Q: The target is an AraC family transcriptional regulator from Paenibacillaceae.

Target sequence: MHQVDVHIEDYMQIHFEKKEAILVIGLKVGILRDKSILFKELEIRGNEIENKKNQNQYLITSTLGLVAAYEVTKSASIPVGMISYIIPADKYAVCRFEEKYKNSFLEQISKDPIKSKYNLSFNKPRFEILINGLQSQGITEIYIPTS

Starting binder sequence: MSLSEMSPEERKEALKRLFEDLEEAAEGPNFDVLTEEERKAIAELFGVSEEDVDDYLFVLEGILEGVAEGYDDGKDLTDEELDEIAERLIKAAQ

The predicted pose of the binder on its target:
């Protein structure tokens, strides 16, 4: 396969989901940090987090930082060095693509006409739900707010 | 003064300062929002409007993923990596 100027709509599948606010507890680092180390630490410390709703790990990307977290039903006790965070309720664009297109995706998704076509907002957090089946297939799903 | 108006050495210093400032801001409680002062400074550096700053920070994330793959534990960016990042940011703002 030749990697020459692939248009985003040739490889990306997109649909929209309305999500209620999602409460998470996890580890926060600056935007320049290696995500894999963040998730290794989360796995080691995951037993410290009470009230996990499920075993899915979230990667939340905001303007200044990354959060690797588990969804919880309440934030009764926050482990030392962790934070609680609320992913806002929104109608999210769910962007699915093969990981090999990630650089192409990042170069195109925040620019017109794609940004305007799907009404994407980049001034709010976006997130991924890390589900082992998708990761083992080299598939990424990114949730981008639309409001 | 925007990156496009700087010498190569000025660009590398400006990027190092930006990354240090972003790391410091991320340690604070408001890691998900830029202050007005931060937004203005970043807009000036990127040569874009203040309202587009978030779009270009997203672009920066993509550039870092491509240039510094394998970057780990505060490992410093090389001069070559910094030059590449600056070139891509300038191109993206055009």
């Amino acid at each position: 396969m030749h990697q020459v100027d692939v248009h985003i709509e040739d490889y990306m599948q997109i649909h929209f989901e309305k999500k209620e606010a999602i409460l998470v507890i996890g580890l926060k680092v600056g935007i320049l940090r290696d995500k894999s180390i963040l998730f290794k630490e989360l796995e080691i410390r995951g037993n410290e987090i009470e009230n996990k709703k499920n075993q899915n790990q979230y990667l939340i990307t905001s303007t200044l930082g990354l959060v690797a977290a588990y969804e919880v039903t309440k934030s009764a006790s926050i482990p030392v060095g962790m934070i609680s965070y609320i992913i806002p309720a929104d109608k999210y664009a769910v962007c699915r693509f093969e990981e090999k297109y990630k650089n192409s995706f990042l170069e195109q998704i925040s620019k017109d006409p794609i940004k305007s076509k799907y009404n994407l907002s980049f001034n709010k957090p976006r997130f991924e739900i890390l589900i082992n089946g998708l990761q083992s297939q080299g598939i990424t799903e990114i949730y981008i707010p639309t409001s | 003064m925007s990156l496009s108006e700087m010498s190569p050495e000025e660009r590398k210093e400006a990027l190092k300062r930006l990354f240090e400032d972003l790391e410091e801001a991320a340690e604070g409680p408001n890691f998900d929002v830029l202050t007005e002062e931060e937004r203005k400074a970043i807009a000036e550096l990127f040569g874009v409007s203040e309202e587009d700053v978030d779009d270009y920070l997203f672009v920066l994330e993509g550039i870092l993923e491509g240039v510094a793959e394998g970057y780990d534990d505060g490992k410093d960016l090389t001069d070559e990596e910094l030059d590449e990042i600056a070139e891509r940011l300038i191109k993206a703002a055009q």

A: Every structure and every effect on binding discussed here is a computational prediction, not a measurement.

Q: Rate L to M at position 34 of the binder as positive, negative or null for affinity.

A: Null, the prediction suggests. This loop leucine rests against the target's T63 and L64, while methionine keeps only T63, at no apparent cost. The starting design remains the parent, the best design so far, on which the next mutant is built.

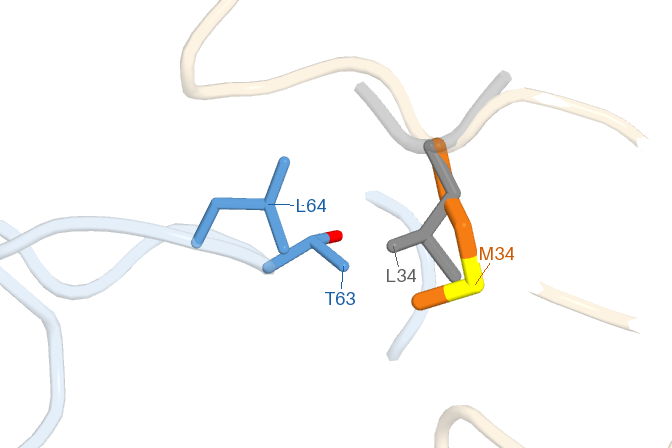
L to M at position 34, with the old side chain gray, the new one orange, and target residues T63 and L64 blue. Here and below, any dashes link polar atoms that lie close in one sampled model; only those that persist from model to model count as bonds in the text.

Q: Could E to D at position 23 cost the binder some of its grip?

A: No, the predicted grip stays about as before. The glutamate, in helix 1, forms a salt bridge with the target's R33, whereas the shorter aspartate only grazes G30, L32 and R33. New contacts elsewhere, including a backbone hydrogen bond between binder Y71 and target D34, may compensate. The parent keeps glutamate.

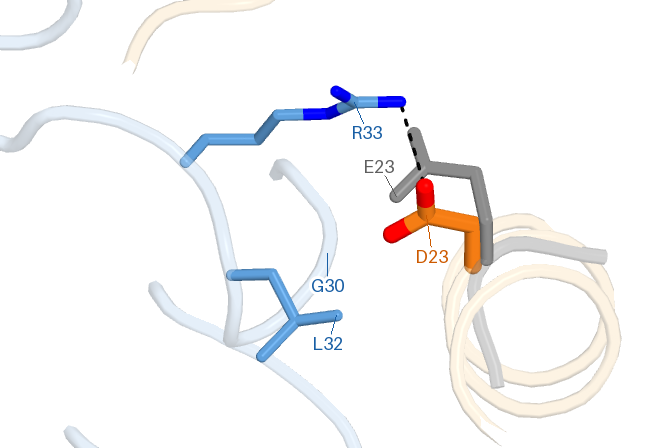
E to D at position 23, with target residues G30, L32 and R33.

Q: Comment on whether Y to F at position 71 favours or disfavours binding.

A: It is predicted to do neither, so tyrosine stays. Either ring at this loop position lies against the target's L32, which suggests that the hydroxyl adds little here.

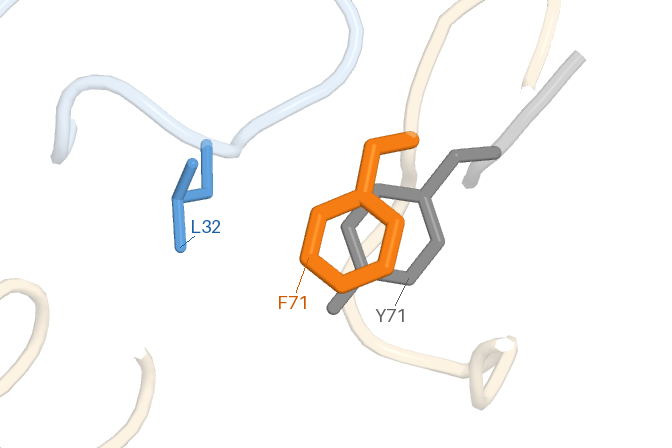
Y to F at position 71, with target residue L32.

Q: How does V to A at position 59 rate for affinity?

A: Most likely null, by the prediction. Both residues only brush the target's S110 from helix 3, so trimming the side chain probably removes little from the interface. Valine is retained.

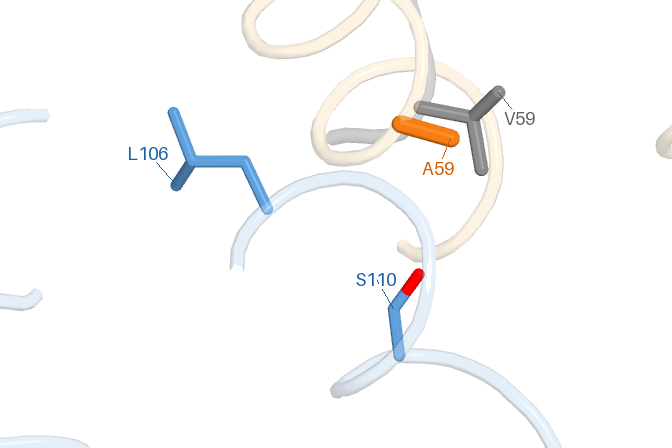
V to A at position 59, with target residues L106 and S110.

Q: Could L to E at position 57 loosen the binder's hold?

A: No, the modelled hold is much the same. Leucine, in helix 3, hardly reaches the target's T63, while glutamate settles against it. Other contacts come and go: binder E23 gains a hydrogen bond to the backbone of target L32, for example, and binder F31 loses its backbone bond with target L64. These shifts may cancel out, and the parent is unchanged.

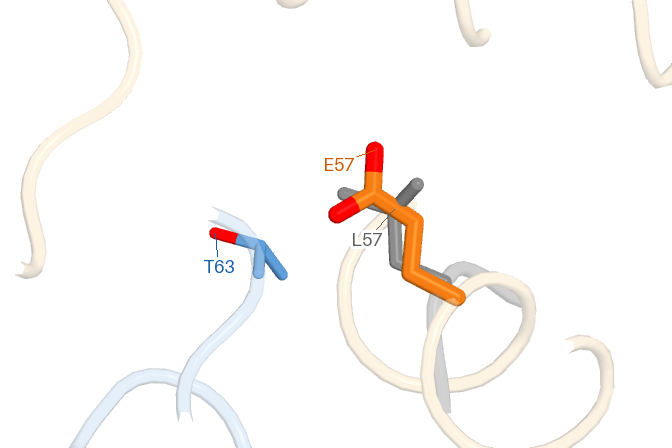
L to E at position 57, with target residue T63.

Q: Does G to M at position 66 favour or disfavour binding?

A: It favours binding in the prediction. Glycine, having no side chain, scarcely meets the target's N103. Methionine extends from helix 3 to lie against N103 and E107 on a target helix. That added packing, perhaps with methionine's greater liking for helices, seems to outweigh the loss of a salt bridge between binder E61 and target K35. This mutant becomes the parent.

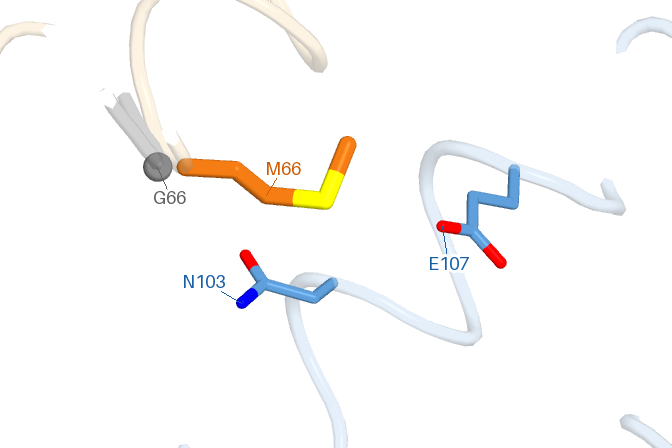
G to M at position 66, with target residues N103 and E107.

Q: Rate E to N at position 61 as positive, negative or null.

A: Null for computed affinity. The glutamate in helix 3 forms a salt bridge with the target's R126. Asparagine gives that up, instead touching target T61 and hydrogen bonding to the backbone of target S62. Binder L64 also gains contact with target I31, while binder E65 comes near the like-charged target E128. It looks like an even trade, and is not carried forward.

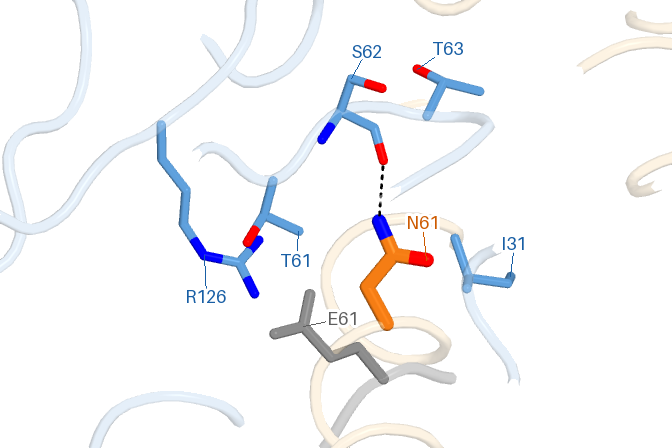
E to N at position 61, with target residues I31, T61, S62, T63 and R126.

Q: Could F to H at position 58 cost the binder some grip?

A: Yes, the predicted grip loosens greatly. Phenylalanine projects from helix 3 into a largely hydrophobic patch formed by the target's L106, I109, S110, F122 and R126. The smaller, more polar histidine probably suits that patch poorly, but this mutant cannot be placed reliably on the target, so its contacts are unknown. Phenylalanine stays.

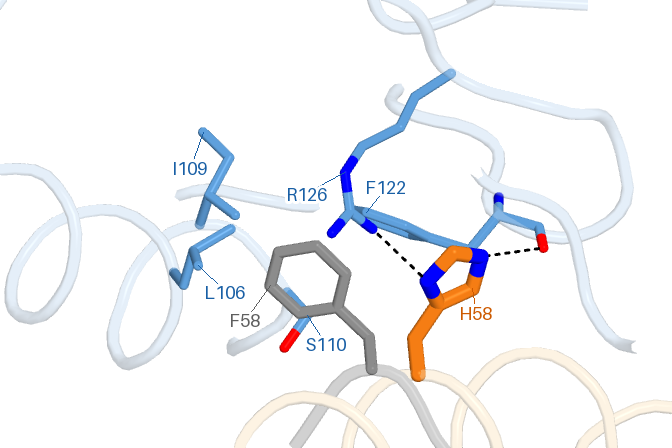
F to H at position 58, with target residues L106, I109, S110, F122 and R126.

Q: Comment on whether G to L at position 74 helps or hinders binding.

A: It does neither, as modelled. The loop glycine only skims the target's R33 and D34. Leucine reaches target L32, but binder Y71 loses its contact with that residue, so one contact may simply replace another. The parent stays as it is.

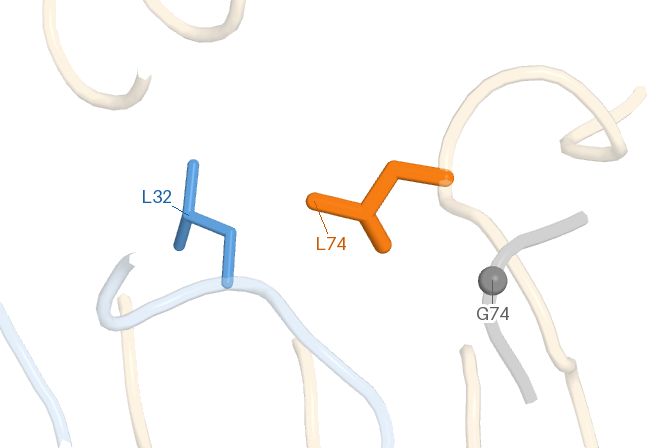
G to L at position 74, with target residue L32 and the old binder laid onto the new pose.

Q: Is F to M at position 58 positive, negative or null for affinity?

A: Negative, the prediction says, though less so than histidine. Methionine still meets the target's I109, S110, F122 and R126, but misses L106. A flexible hydrophobic chain apparently fills this patch less well than the phenyl ring, even with a new hydrogen bond from the backbone of binder D55 to target S110. The substitution is dropped.

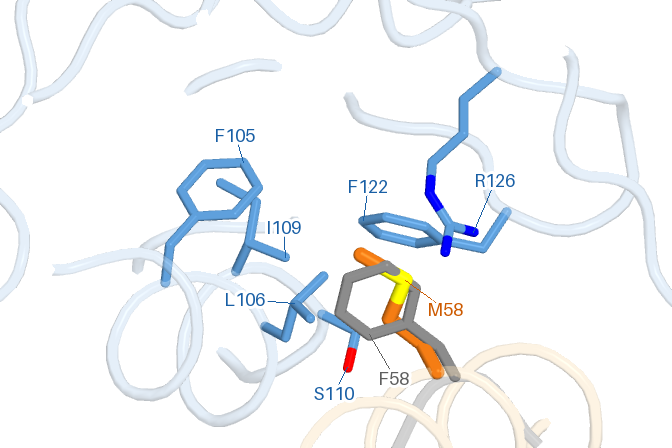
F to M at position 58, with target residues F105, L106, I109, S110, F122 and R126.

Q: Could D to Y at position 32 weaken the grip?

A: No, the computed grip holds about level. The loop aspartate leans on the target's Y85 and hydrogen bonds to it, while tyrosine lies against target K124 and P125 instead. Among other shifts, binder F31 gains contact with target P125 but loses its backbone bond with target L64. The new packing seems only to offset the losses, and aspartate remains.

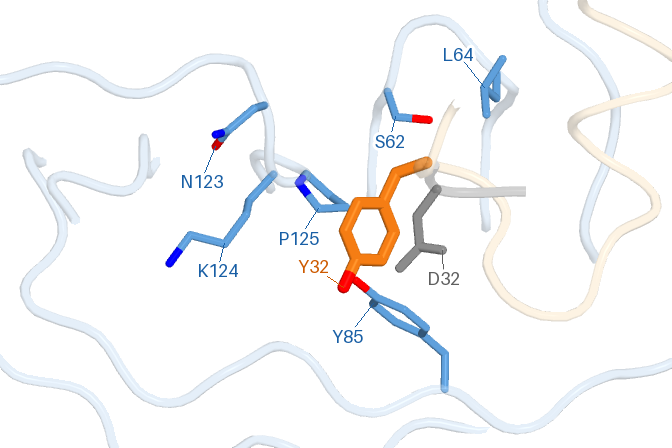
D to Y at position 32, with target residues S62, L64, Y85, N123, K124 and P125.

Q: Does D to N at position 72 favour or disfavour binding?

A: Neither, according to the prediction. This loop aspartate has only glancing contact with the target's L32 through K35, and asparagine just brushes L32. The charge seems to matter little in so loose an arrangement, and the parent keeps aspartate.

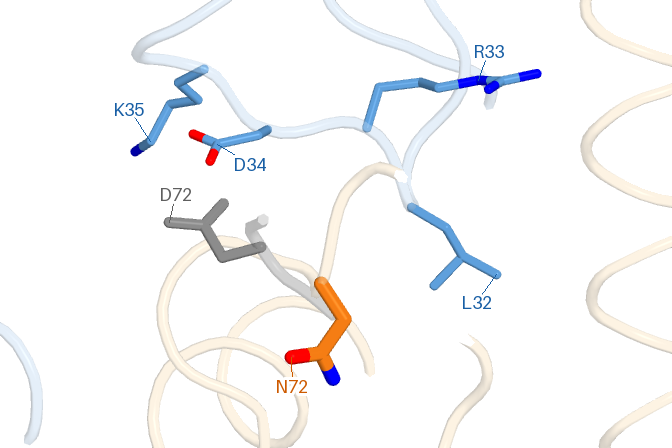
D to N at position 72, with target residues L32, R33, D34 and K35.

Q: Rate L to M at position 34 now that the parent carries M66.

A: Null again for predicted affinity. As before, methionine keeps the loop's contact with target T63 and gives up the one with target L64. The change in helix 3 does not appear to alter this position's tolerance, and leucine stays.

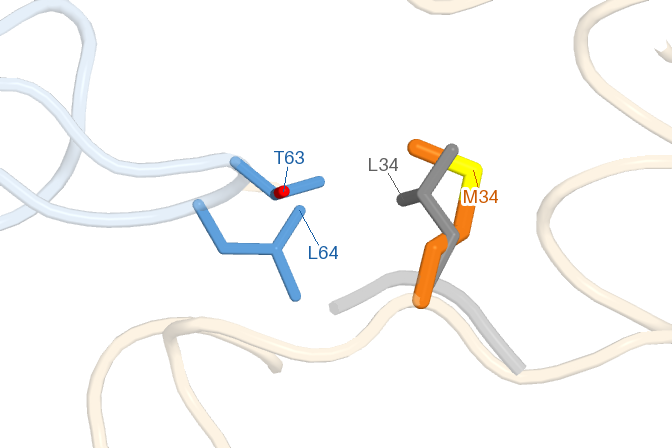
L to M at position 34, with target residues T63 and L64.

Q: Could E to Q at position 61 cost the binder some of its hold?

A: No, the predicted hold tightens. Glutamine replaces the salt bridge to target R126 with a hydrogen bond and also nestles against target I31. Elsewhere, the backbone of binder D32 gains a hydrogen bond to target T63, while binder Y71 loses contact with target L32.

Removing the charge is unlikely to be the whole explanation, since asparagine brings no gain. Glutamine is one carbon longer, which plausibly lets it reach R126, and its neutral amide may sit more comfortably than a carboxylate beside the hydrophobic I31. This mutant is the new parent.

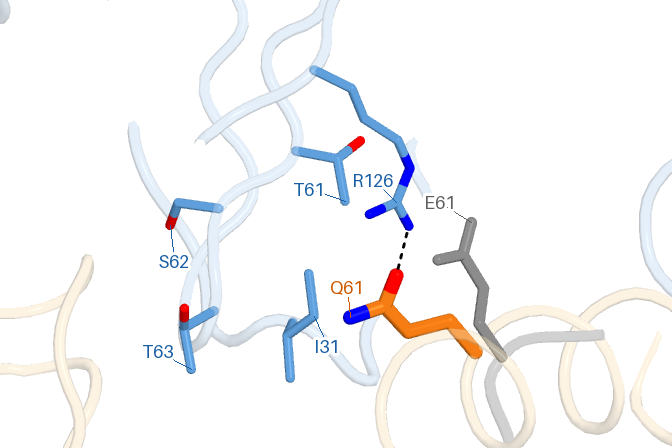
E to Q at position 61, with target residues I31, T61, S62, T63 and R126.

Q: Comment on whether L to N at position 60 favours or disfavours binding.

A: It strongly disfavours binding in the prediction. Neither residue touches the target consistently, so direct contacts do not explain this. Leucine may support helix 3 within the binder's fold, a role for which the polar, helix-averse asparagine is ill suited. Other contacts do shift: binder F31, D32 and Q61 lose interactions with target S62, T63 and I31 respectively, although binder A68 gains one with target L32. Leucine is kept.

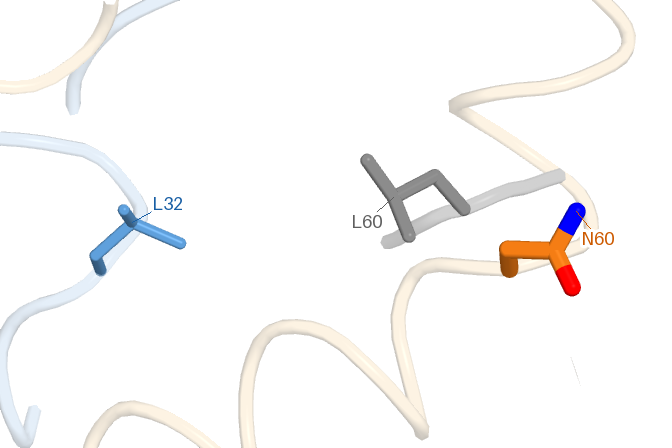
L to N at position 60, with target residue L32.

Q: How does G to P at position 74 rate for affinity?

A: Positive, the prediction indicates. Neither residue makes lasting contact with the target, so the effect is probably indirect. Proline restricts the backbone and may steady this loop in a way that glycine and leucine do not. Nearby, binder Y71 regains contact with target L32. Binder D32 also gains a hydrogen bond to target S62, and binder Q61 one to the backbone of target I31. Proline is carried forward.

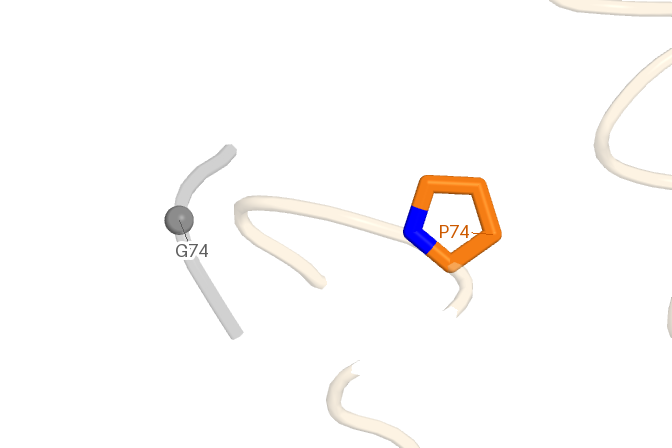
G to P at position 74, with the old binder laid onto the new pose and no target residue close enough to draw.

Q: Which design is best overall?

A: The one combining G to M at position 66, E to Q at position 61 and G to P at position 74. It is predicted to bind far better than the starting design, and its interface is modelled with confidence.

Final binder sequence: MSLSEMSPEERKEALKRLFEDLEEAAEGPNFDVLTEEERKAIAELFGVSEEDVDDYLFVLQGILEMVAEGYDDPKDLTDEELDEIAERLIKAAQ

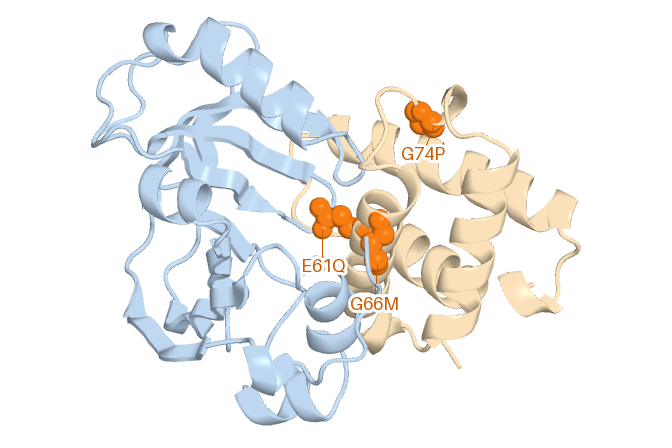
The final complex, with the target pale blue, the binder pale orange and the side chains that differ from the start as orange spheres.

Q: What does this target want from a binder?

A: The predictions favour a helix 3 that offers a large nonpolar ring at position 58 to the patch around target L106, I109 and F122. They also favour a long neutral amide at 61, between target I31 and R126, and methionine at 66, against target N103 and E107.

In the best design, binder F31 sits among target K28, S62, V67, I83 and Y85, and binder F19, L60, L64 and Y71 gather around target L32. The binder's acidic E23, D55 and E65 pair with target R33, K115, and K35 and K102, respectively. Most of these positions are untested, so their importance is inferred from contacts alone.

For what is probably structural support, the predictions prefer leucine at binder position 60 and proline at 74. They argue against histidine or methionine at 58 and asparagine at 60, and are largely indifferent to the substitutions tried at 23, 32, 34, 57, 59, 71 and 72.